Antibody design against a lyase from Nitrosopumilaceae

The site on this Nitrosopumilaceae lyase posed a problem of mixed chemistry. Its strands and flanking loops presented aromatic and aliphatic side chains interspersed with polar and charged groups, so an antibody Fv had to cover the greasy surface without leaving buried polar atoms unpaired. All structures and binding effects described here were computed, and none was measured in a laboratory.

Target sequence: MNGFLFLISLLVLSTGIAYAQPLDQIHSQITSNDDISAVIQLDWNYDELVKKYEIGCVSCIPNTSYFSTETSFNLKNVTAFPNSSYAMLYIIAYDSNDEIIDAKQILVDIKS

Starting Fv: VH: EVKLQESGPSLVKPSQTLSLTCSVTGDSITNDLWSWIRQFPGNRLEYMGFVVDEGDAQYNPSLKSRISITRDTSKNQYYLDLNSVTTEDTAVYYCANFNLEYWGQGTTVTVSS VL: DIELTQSPATLSVTPGNSVSISCRASQSIANSRGSRFFFWYQQKSHESPRLLIKYVSLRESGIPSRFSGSGSGTDFTLSINSVETEDLAVYFCQQLNGYLITFGGGTKLEIK

Computed backbone of the complex, before any changes:
């Protein structure tokens, strides 16, 4: 006799299906660079829950950020950490209530 | 999954160099930036710095020129050297990635005669 | 140089009640995006710190919903709604400004 009662009362509707988070897959590509800075093309997937994105650069001076409603952004004047070849970028996703629902940092080697 | 493990001496004499190793498994150290953090008696945390590439690192200004963080990609390890230690350098030392998402278990280092 | 001041240093609470922990950034930082780069950590006895909240208000995966973060400008708060006995820990705030990371002094949460 099989007792299979333990399954449901578990978690309320953990929606067994995990939807991809808004920023799970970010593609970055250096489209130009020189000895000082780079231009980085960023692309990520559409998510219907996201109203806007904030895009910026942790390593840059000045530390500037931008807002966009699109799923791609051409970030200019990207500079690396001092004495480093790496820059760090970020994207923050906001919902219709201006609440943060995802965020990612992206490490990019911007020089050879 | 990424795992970090500190190793090195638990006792160092004043004026000597403290040298620690962090072994990283589950990812290549070339895919992130890697940090050292220490925690003093009384719980205060201090970010010490991070290593980037061959010889490139960023350091907490309070540690100035007595700190060196380096890496060895062939061993998938990175290292802390802290020169001229005093009893004030007694702490638990942690390795972690740059975003402080993955931490090692910590290693206690006592600086004492 | 951003200094983070946490208060209170110690909290003692009965399970089921709610608490708030404050973290204030110094005003010596002139042009900080650090208001978004605020993070909260939990450290239980004999363990390494565990990331709870990133980017002011975004819970790390696996963190119970009773933990929430809020704040802007220089004033930030970690809230624990309906505290549980497993929440006994020291809590730290952390800020990233440019490439400099600093931590608050910690708040010890004791459970009665």
């Amino acid at each position: 006799m099989n007792g299979f009662l333990f399954l449901i009362s578990l978690l309320v509707l953990s929606t067994g299906i995990a939807y991809a988070q808004p920023l799970d897959q970010i593609h970055s590509q250096i489209t130009s660079n020189d000895d000082i800075s780079a231009v980085i093309q960023l692309d990520w997937n559409y998510d219907e829950l996201v109203k806007k994105y904030e895009i910026g650069c942790v390593s840059c001076i000045p530390n500037t950020s931008y807002f966009s409603t699109e799923t791609s952004f051409n970030l200019k004047n990207v500079t690396a950490f001092p004495n480093s070849s790496y820059a760090m970028l970020y994207i923050i996703a906001y919902d219709s209530n201006d609440e943060i629902i995802d965020a990612k940092q992206i490490l990019v080697d911007i020089k050879s | 999954e990424v795992k970090l493990q500190e190793s090195g001496p638990s006792l160092v004499k004043p004026s000597q160099t403290l040298s620690l190793t962090c072994s990283v498994t589950g990812d290549s150290i070339t895919n992130d930036l890697w940090s050292w953090i220490r925690q003093f008696p009384g719980n205060r945390l201090e970010y010490m710095g991070f290593v980037v590439d061959e010889g490139d690192a960023q350091y907490n200004p309070s540690l100035k020129s007595r700190i060196s963080i380096t890496r060895d990609t062939s061993k998938n390890q990175y290292y802390l050297d802290l020169n001229s230690v005093t009893t004030e350098d007694t702490a638990v030392y942690y390795c972690a990635n740059f975003n402080l998402e993955y931490w090692g278990q910590g290693t206690t280092v006592t600086v004492s005669s | 140089d951003i200094e983070l001041t946490q208060s209170p240093a110690t909290l003692s609470v009965t399970p089921g009640n709610s608490v708030s922990i404050s973290c204030r950034a110094s005003q010596s930082i002139a042009n900080s995006r650090g208001s978004r780069f605020f993070f909260w950590y939990q450290q239980k006895s004999h363990e390494s710190p565990r990331l709870l909240i990133k980017y002011v208000s975004l819970r790390e995966s696996g963190i119970p919903s009773r933990f929430s973060g809020s704040g802007s400008g220089t004033d930030f708060t970690l809230s624990i709604n309906s505290v549980e006995t497993e929440d006994l820990a020291v809590y730290f705030c952390q800020q990233l400004n440019g490439y400099l990371i600093t931590f608050g002094g910690g708040t010890k949460l004791e459970i009665k």

Numbering is sequential along each chain, rather than by an antibody scheme. Binder residues are labelled heavy or light, and all others belong to the target.

In the starting model, heavy L33, heavy F50, heavy F98 and light Y99 gathered around target F81, while CDR-H2 lay along target P82 to Y86. Light R36 formed a salt bridge with target E54, and light F37 rested on target V58 and Y90. Light Y55 and light L58 covered the stretch from target I100 to Q105. Each trial edited the current lead, initially this design.

Trial 1. Heavy N31W vs. the current lead: about equivalent in predicted binding. The CDR-H1 asparagine had only grazed target L107, and tryptophan found no stable partner, so its large ring added no evident packing. Light Y55 and light L58 also gave up a little packing. The edit was not kept.

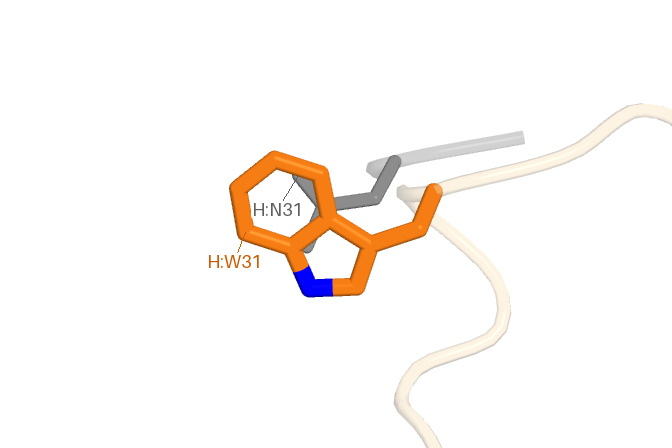
Heavy N31W, with no target residue near enough to draw; close-ups show old side chains in gray, new ones in orange and target residues in blue. The close-ups each come from a single predicted structure, whose polar contacts are dashed; only those that persist from model to model count as bonds in the text.

Trial 2. Heavy F98I + light Y55R + light Y99D was evaluated, and this binder was predicted to bind far more weakly than the current lead. The original aromatics had covered target F81, P82, M88, A103 and Q105. The variant could not be placed reliably, so its contacts were unknown and no single edit could be blamed.

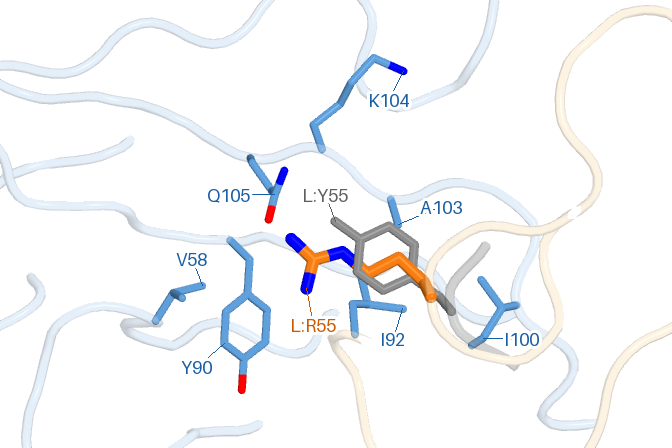
Light Y55R among target Y90, I92, I100, A103 and Q105.

Trial 3. When light Y99R was introduced into the current lead, predicted binding declined. The CDR-L3 tyrosine had lain against target F81 and P82, whereas arginine reached to target I61. Leaving the F81 patch, with no salt bridge in return, was a plausible cost.

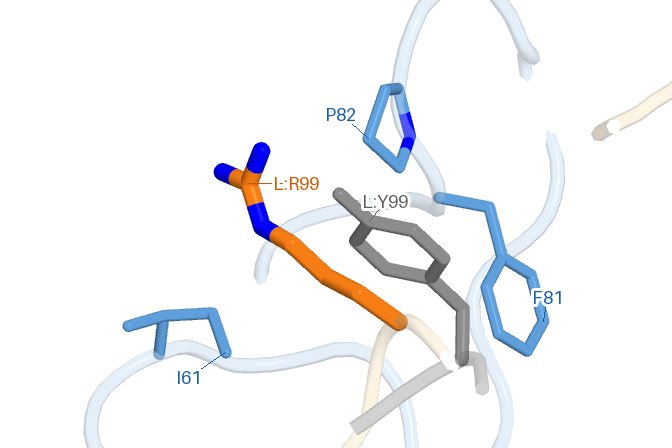
Light Y99R with target I61, F81 and P82.

Trial 4. Light Y55H + light L58H + light G98N vs. the current lead: predicted weaker. Both CDR-L2 histidines settled on target I100, with light H58 hydrogen bonding to its backbone, and light N98 reached target I61 and N63. However, the pose moved, and the old contacts with target I101 to A103 and Q105 disappeared. The new polar contacts apparently did not make up for that coverage.

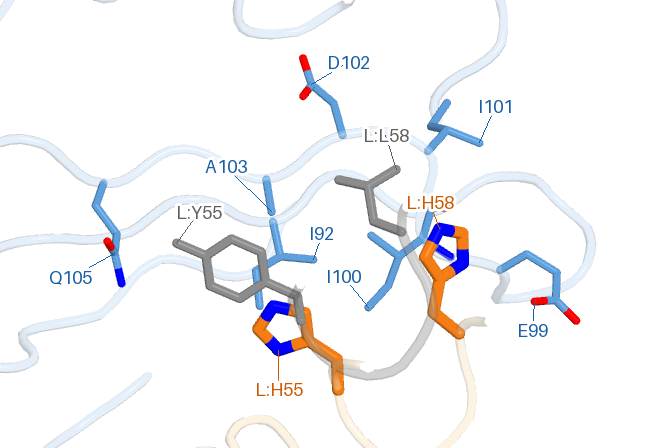
Light Y55H + light L58H near target I100 to A103 and Q105.

Trial 5. Light S57F was evaluated, and this binder was expected to bind more weakly than the current lead. The CDR-L2 serine had only brushed target I100, while phenylalanine packed against it. That seemingly sensible hydrophobic pairing left the decline unexplained.

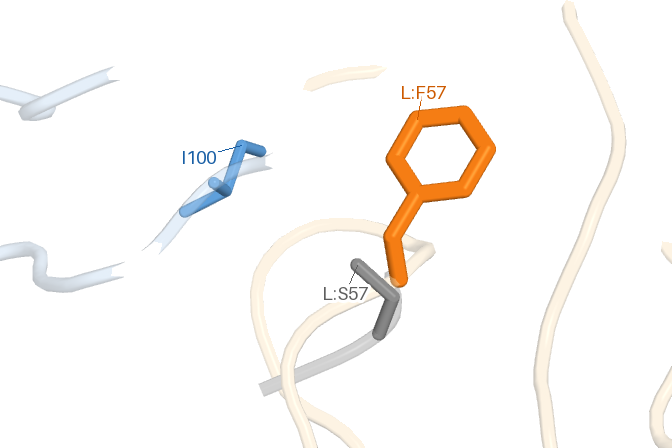
Light S57F beside target I100.

Trial 6. When heavy D53G was introduced, predicted binding improved, and this design became the current lead. The CDR-H2 aspartate had sat at the margin of target S85 and Y86, and glycine made no lasting contact. The gain may have come from removing a poorly paired charge or from giving the loop more backbone freedom.

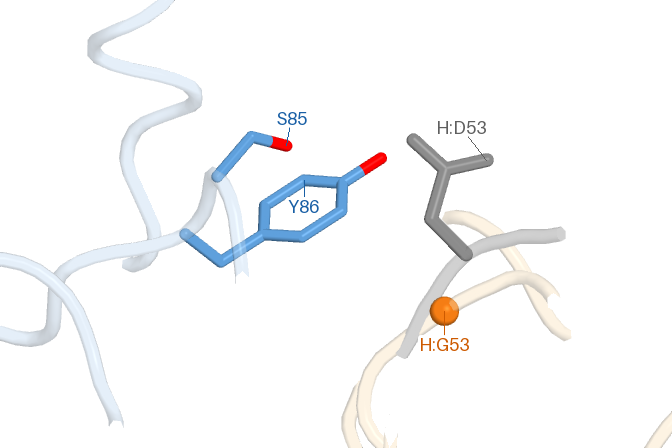
Heavy D53G near target S85 and Y86.

Trial 7. Heavy D32G + light R33P + light L96Q vs. the current lead: predicted stronger. Light P33 kept the arginine's contact with target N63 and added Y90, perhaps also stiffening CDR-L1. Light Q96 replaced a leucine that had skimmed target V58 and hydrogen bonded to target Q105, as heavy N99 lost its own bond there. Heavy G32 remained peripheral. CDR-H2 traded some packing for new contacts, including heavy E54 on target Y86 and a hydrogen bond from heavy D56 to target S84. All three edits were carried forward, their individual contributions unresolved.

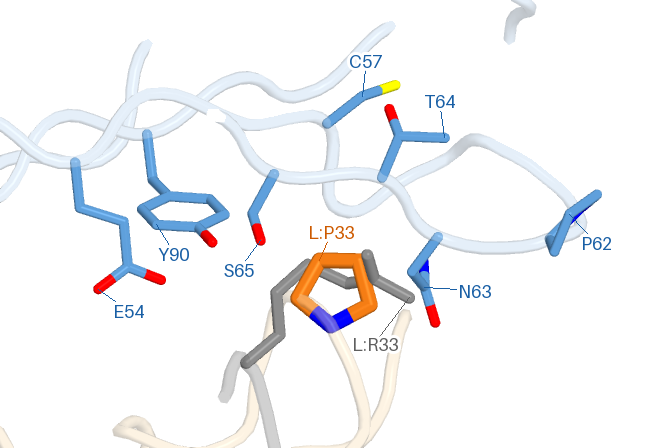
Light R33P with target N63, S65 and Y90 among its neighbours.

Trial 8. Light N31G was evaluated, and this binder was predicted to bind about as strongly as the current lead. Neither residue engaged the target consistently, suggesting that this CDR-L1 side chain contributed little. The asparagine was retained.

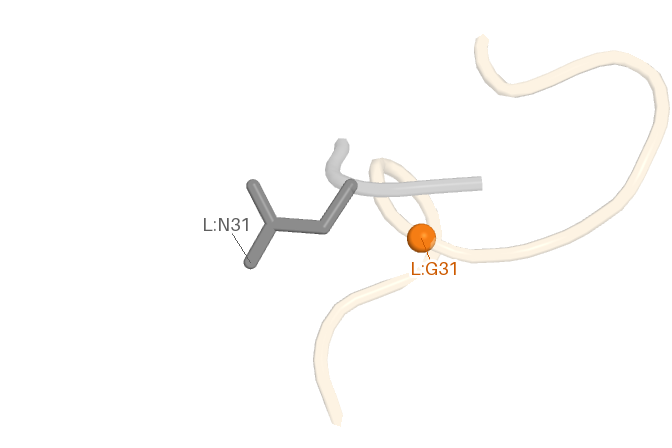
Light N31G, with no target residue close enough to be shown.

Trial 9. When light Y55L was introduced into the current lead, predicted binding declined sharply. Tyrosine had packed on target I100 and A103 while hydrogen bonding to Q105. Leucine kept only A103, the pose shifted, and light F37 lost its contact with target Q105. A shorter, purely nonpolar side chain seemed unable to do both of the tyrosine's jobs.

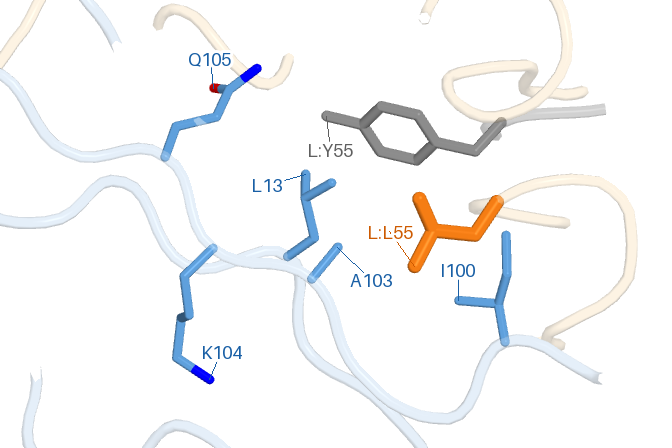
Light Y55L near target I100, A103, K104 and Q105.

Trial 10. Light Y55I vs. the current lead: predicted far weaker. Isoleucine preserved the packing on target I100 and A103 but could not hydrogen bond to Q105. Together with the leucine result, this pointed to the tyrosine's hydroxyl, and possibly the flat ring positioning it, as more important than hydrophobic contact alone.

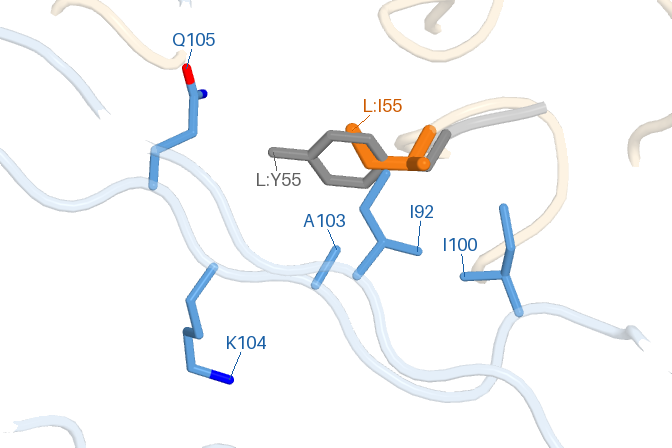
Light Y55I with target I92, I100, A103 and Q105.

Trial 11. Heavy F50Y + heavy F98M + light Y55N was evaluated, and this binder was predicted to bind far more weakly than the current lead. Heavy Y50 exchanged packing on target F81 for a hydrogen bond to the P82 backbone, and heavy M98 moved from target M88 to F81. Light N55, polar but short, kept target A103 and lost I100 and Q105. CDR-H2 also released target S84 and Y86, and light K54 approached the like-charged target K104. The loss of tyrosine was a likely contributor, though not isolated here.

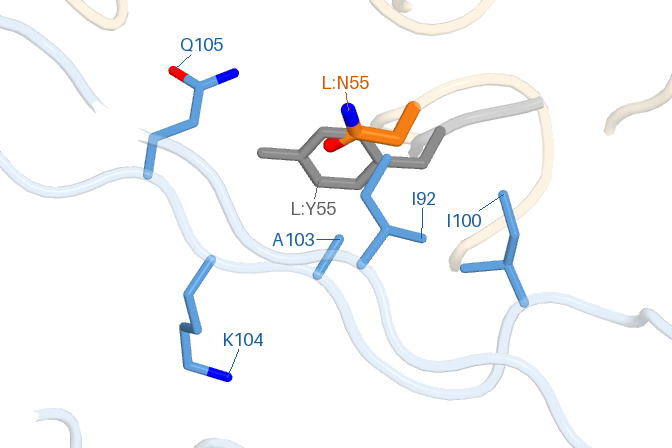
Light Y55N near target I100, A103, K104 and Q105.

Trial 12. When heavy F98G + light Y99D + heavy N99Q was introduced into the current lead, predicted binding declined. Glycine gave up the CDR-H3 contact with target M88, and heavy Q99 stayed marginal to target Q105. Light D99 kept target F81 but lost P82. An emptied position and a carboxylate against an aromatic ring were both plausible costs, despite added contacts from heavy D56.

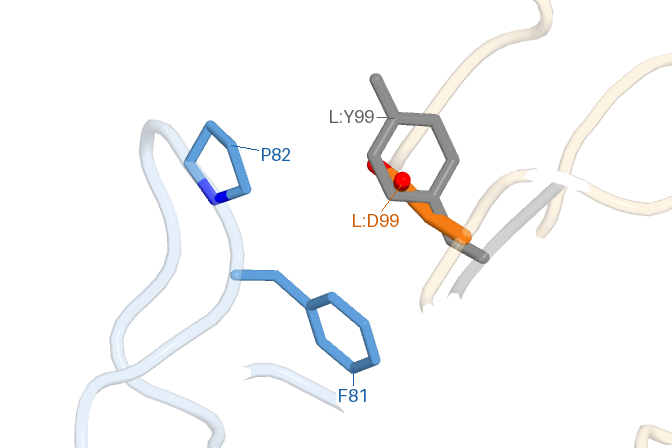
Light Y99D beside target F81 and P82.

Trial 13. Heavy Q58Y + light F37Y + light L58M vs. the current lead: predicted far weaker. Heavy Y58 packed on target P82 but lost the glutamine's backbone hydrogen bond and its contact with F81. Light Y37 held target V58 and Y90 but left Q105, and light M58 largely withdrew from target I100 to D102. The unedited light Y55 also lost its bond to target Q105, so the damage appeared to span both chains.

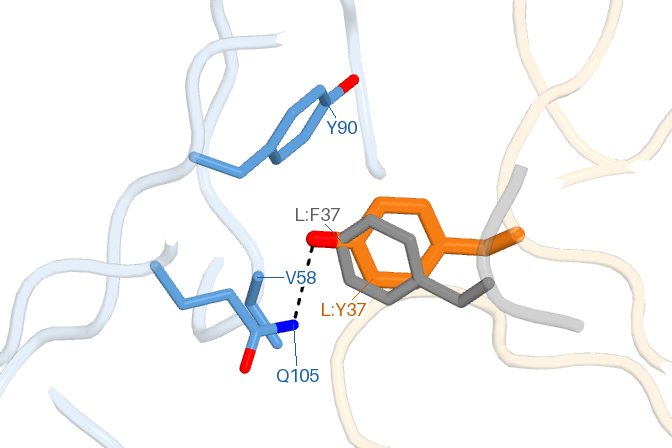
Light F37Y with target V58, Y90 and Q105.

Trial 14. Heavy D56Y + light N97Y + light Y99I was evaluated, and this binder was expected to bind far more weakly than the current lead. Heavy Y56 packed on target S84 and Y86 but lacked the aspartate's hydrogen bonds to S84 and the S85 backbone. Light Y97 remained at the fringe of target N63, and light I99 kept F81 without P82. Heavy F50 and heavy Q58 lost their hold too, suggesting that the grip on this target loop had broadly loosened.

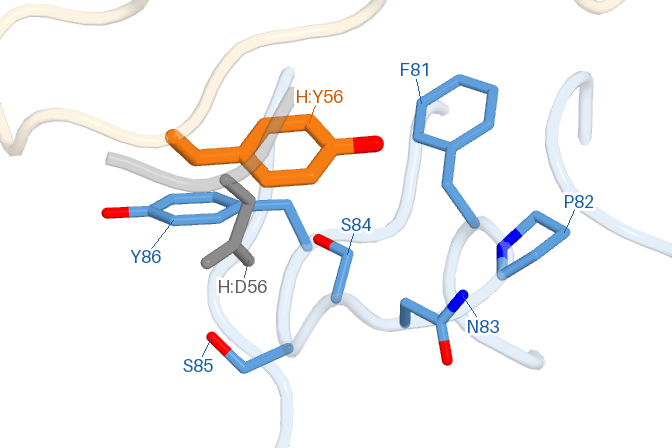
Heavy D56Y along target F81 to Y86.

Trial 15. When heavy L33I + heavy F50Y + light F37Y was introduced into the current lead, predicted binding fell steeply. Heavy I33 kept target L107 but lost M88, and heavy Y50 retained only glancing contact with target F81. Light Y37 left target V58, gained I92 and hydrogen bonded to the K104 backbone, while light Y55 again lost its bond to target Q105. These chemically conservative edits together seemed to upset a close fit.

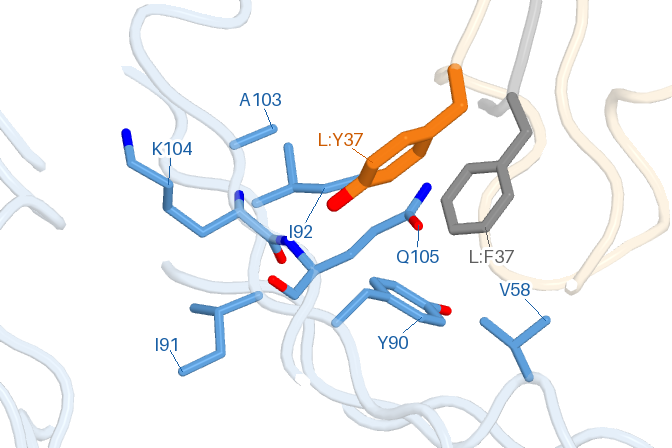
Light F37Y among target V58, Y90, I92, K104 and Q105.

Trial 16. Heavy F98Q + heavy E101D + light Y99A vs. the current lead: predicted stronger. Heavy Q98 traded packing on target M88 for a hydrogen bond to the Q105 backbone, a natural partner for an amide. Light A99 still touched target F81, and heavy position 101 had no stable contact before or after. Heavy V52 gained target L107, while light R36 lost target I100. The new bond may have helped, but no edit was isolated, and all three entered the current lead.

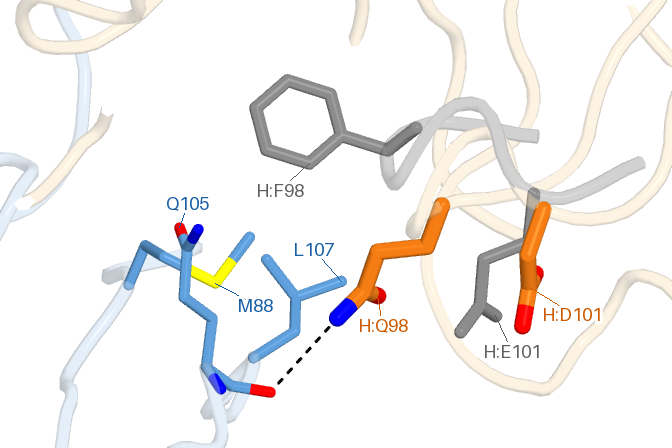
Heavy F98Q + heavy E101D with target M88, Q105 and L107.

Trial 17. Heavy Q58T + light P33L + light G98R was evaluated, and this binder was predicted to bind more weakly than the current lead. The shorter threonine lost the bond to the target P82 backbone, and light L33 kept target N63 but swapped S65 for V58. Light R98 reached target I61 and the C60 backbone, where glycine had made no contact, while light Q96 lost its bond to target Q105. The new contacts apparently could not replace the established ones.

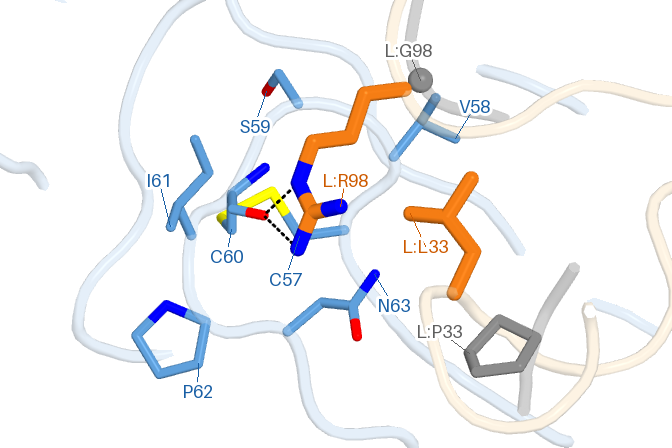
Light P33L + light G98R beside the target segment from C57 to N63.

Trial 18. When heavy G32N + heavy F50L + light S57G was introduced into the current lead, predicted binding declined sharply. None of the new residues engaged the target steadily, but only heavy F50 had made substantial contact, with target F81. Heavy L33, heavy E54 and heavy Q98 also lost their respective contacts with target M88, Y86 and Q105. Removing the ring may have destabilized this whole side of the interface.

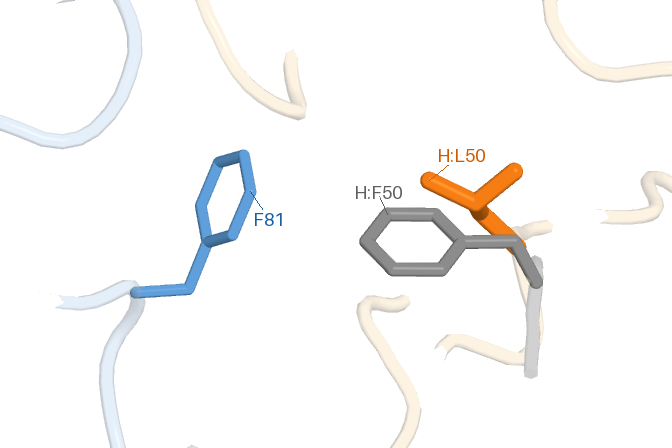
Heavy F50L near target F81.

The best design overall came from trial 16 and carried heavy D32G + D53G + F98Q + E101D and light R33P + L96Q + Y99A. It was predicted to bind far more strongly than the start, with a confidently modelled interface.

Final Fv: VH: EVKLQESGPSLVKPSQTLSLTCSVTGDSITNGLWSWIRQFPGNRLEYMGFVVGEGDAQYNPSLKSRISITRDTSKNQYYLDLNSVTTEDTAVYYCANQNLDYWGQGTTVTVSS VL: DIELTQSPATLSVTPGNSVSISCRASQSIANSPGSRFFFWYQQKSHESPRLLIKYVSLRESGIPSRFSGSGSGTDFTLSINSVETEDLAVYFCQQQNGALITFGGGTKLEIK

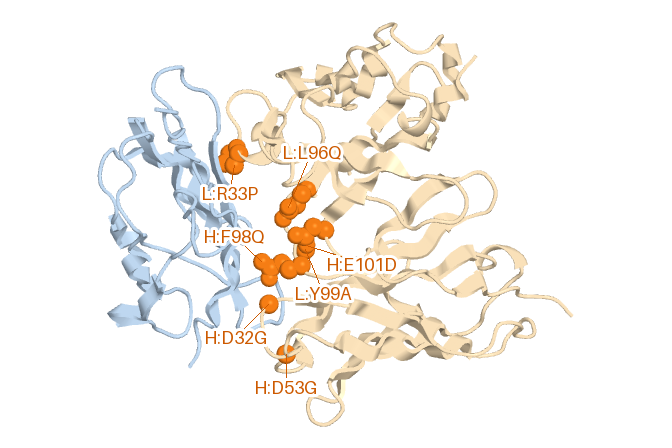
The final complex, with the target in pale blue, the binder in pale orange and side chains that differ from the start as orange spheres.

The predictions favored a binder that met target Q105 with polar groups while covering the nonpolar surface around it. The clearest requirement was tyrosine at light 55, which combined both roles and could not be replaced by leucine or isoleucine. Glutamines at light 96 and heavy 98 added bonds to the Q105 side of the site, though both arrived with other edits. Glycine was favored over aspartate at heavy 53.

On the less direct evidence of combined edits, the target loop from F81 to S85 favored phenylalanine at heavy 50 for packing, with aspartate at heavy 56 and glutamine at heavy 58 for hydrogen bonds. Heavy L33, light F37 and light L58 supplied nonpolar cover, and light P33 fitted beside target N63. Light R36 paired with target E54 but was never varied. Alanine sufficed at light 99 in the final combination.

The predictions argued against arginine at light 99, phenylalanine at light 57 and, less certainly, an added hydroxyl at heavy 50 or light 37. Extra bulk at the rim brought no predicted benefit, and new contacts were generally a poor exchange for the established hydrogen bonds to target P82, S84 and Q105.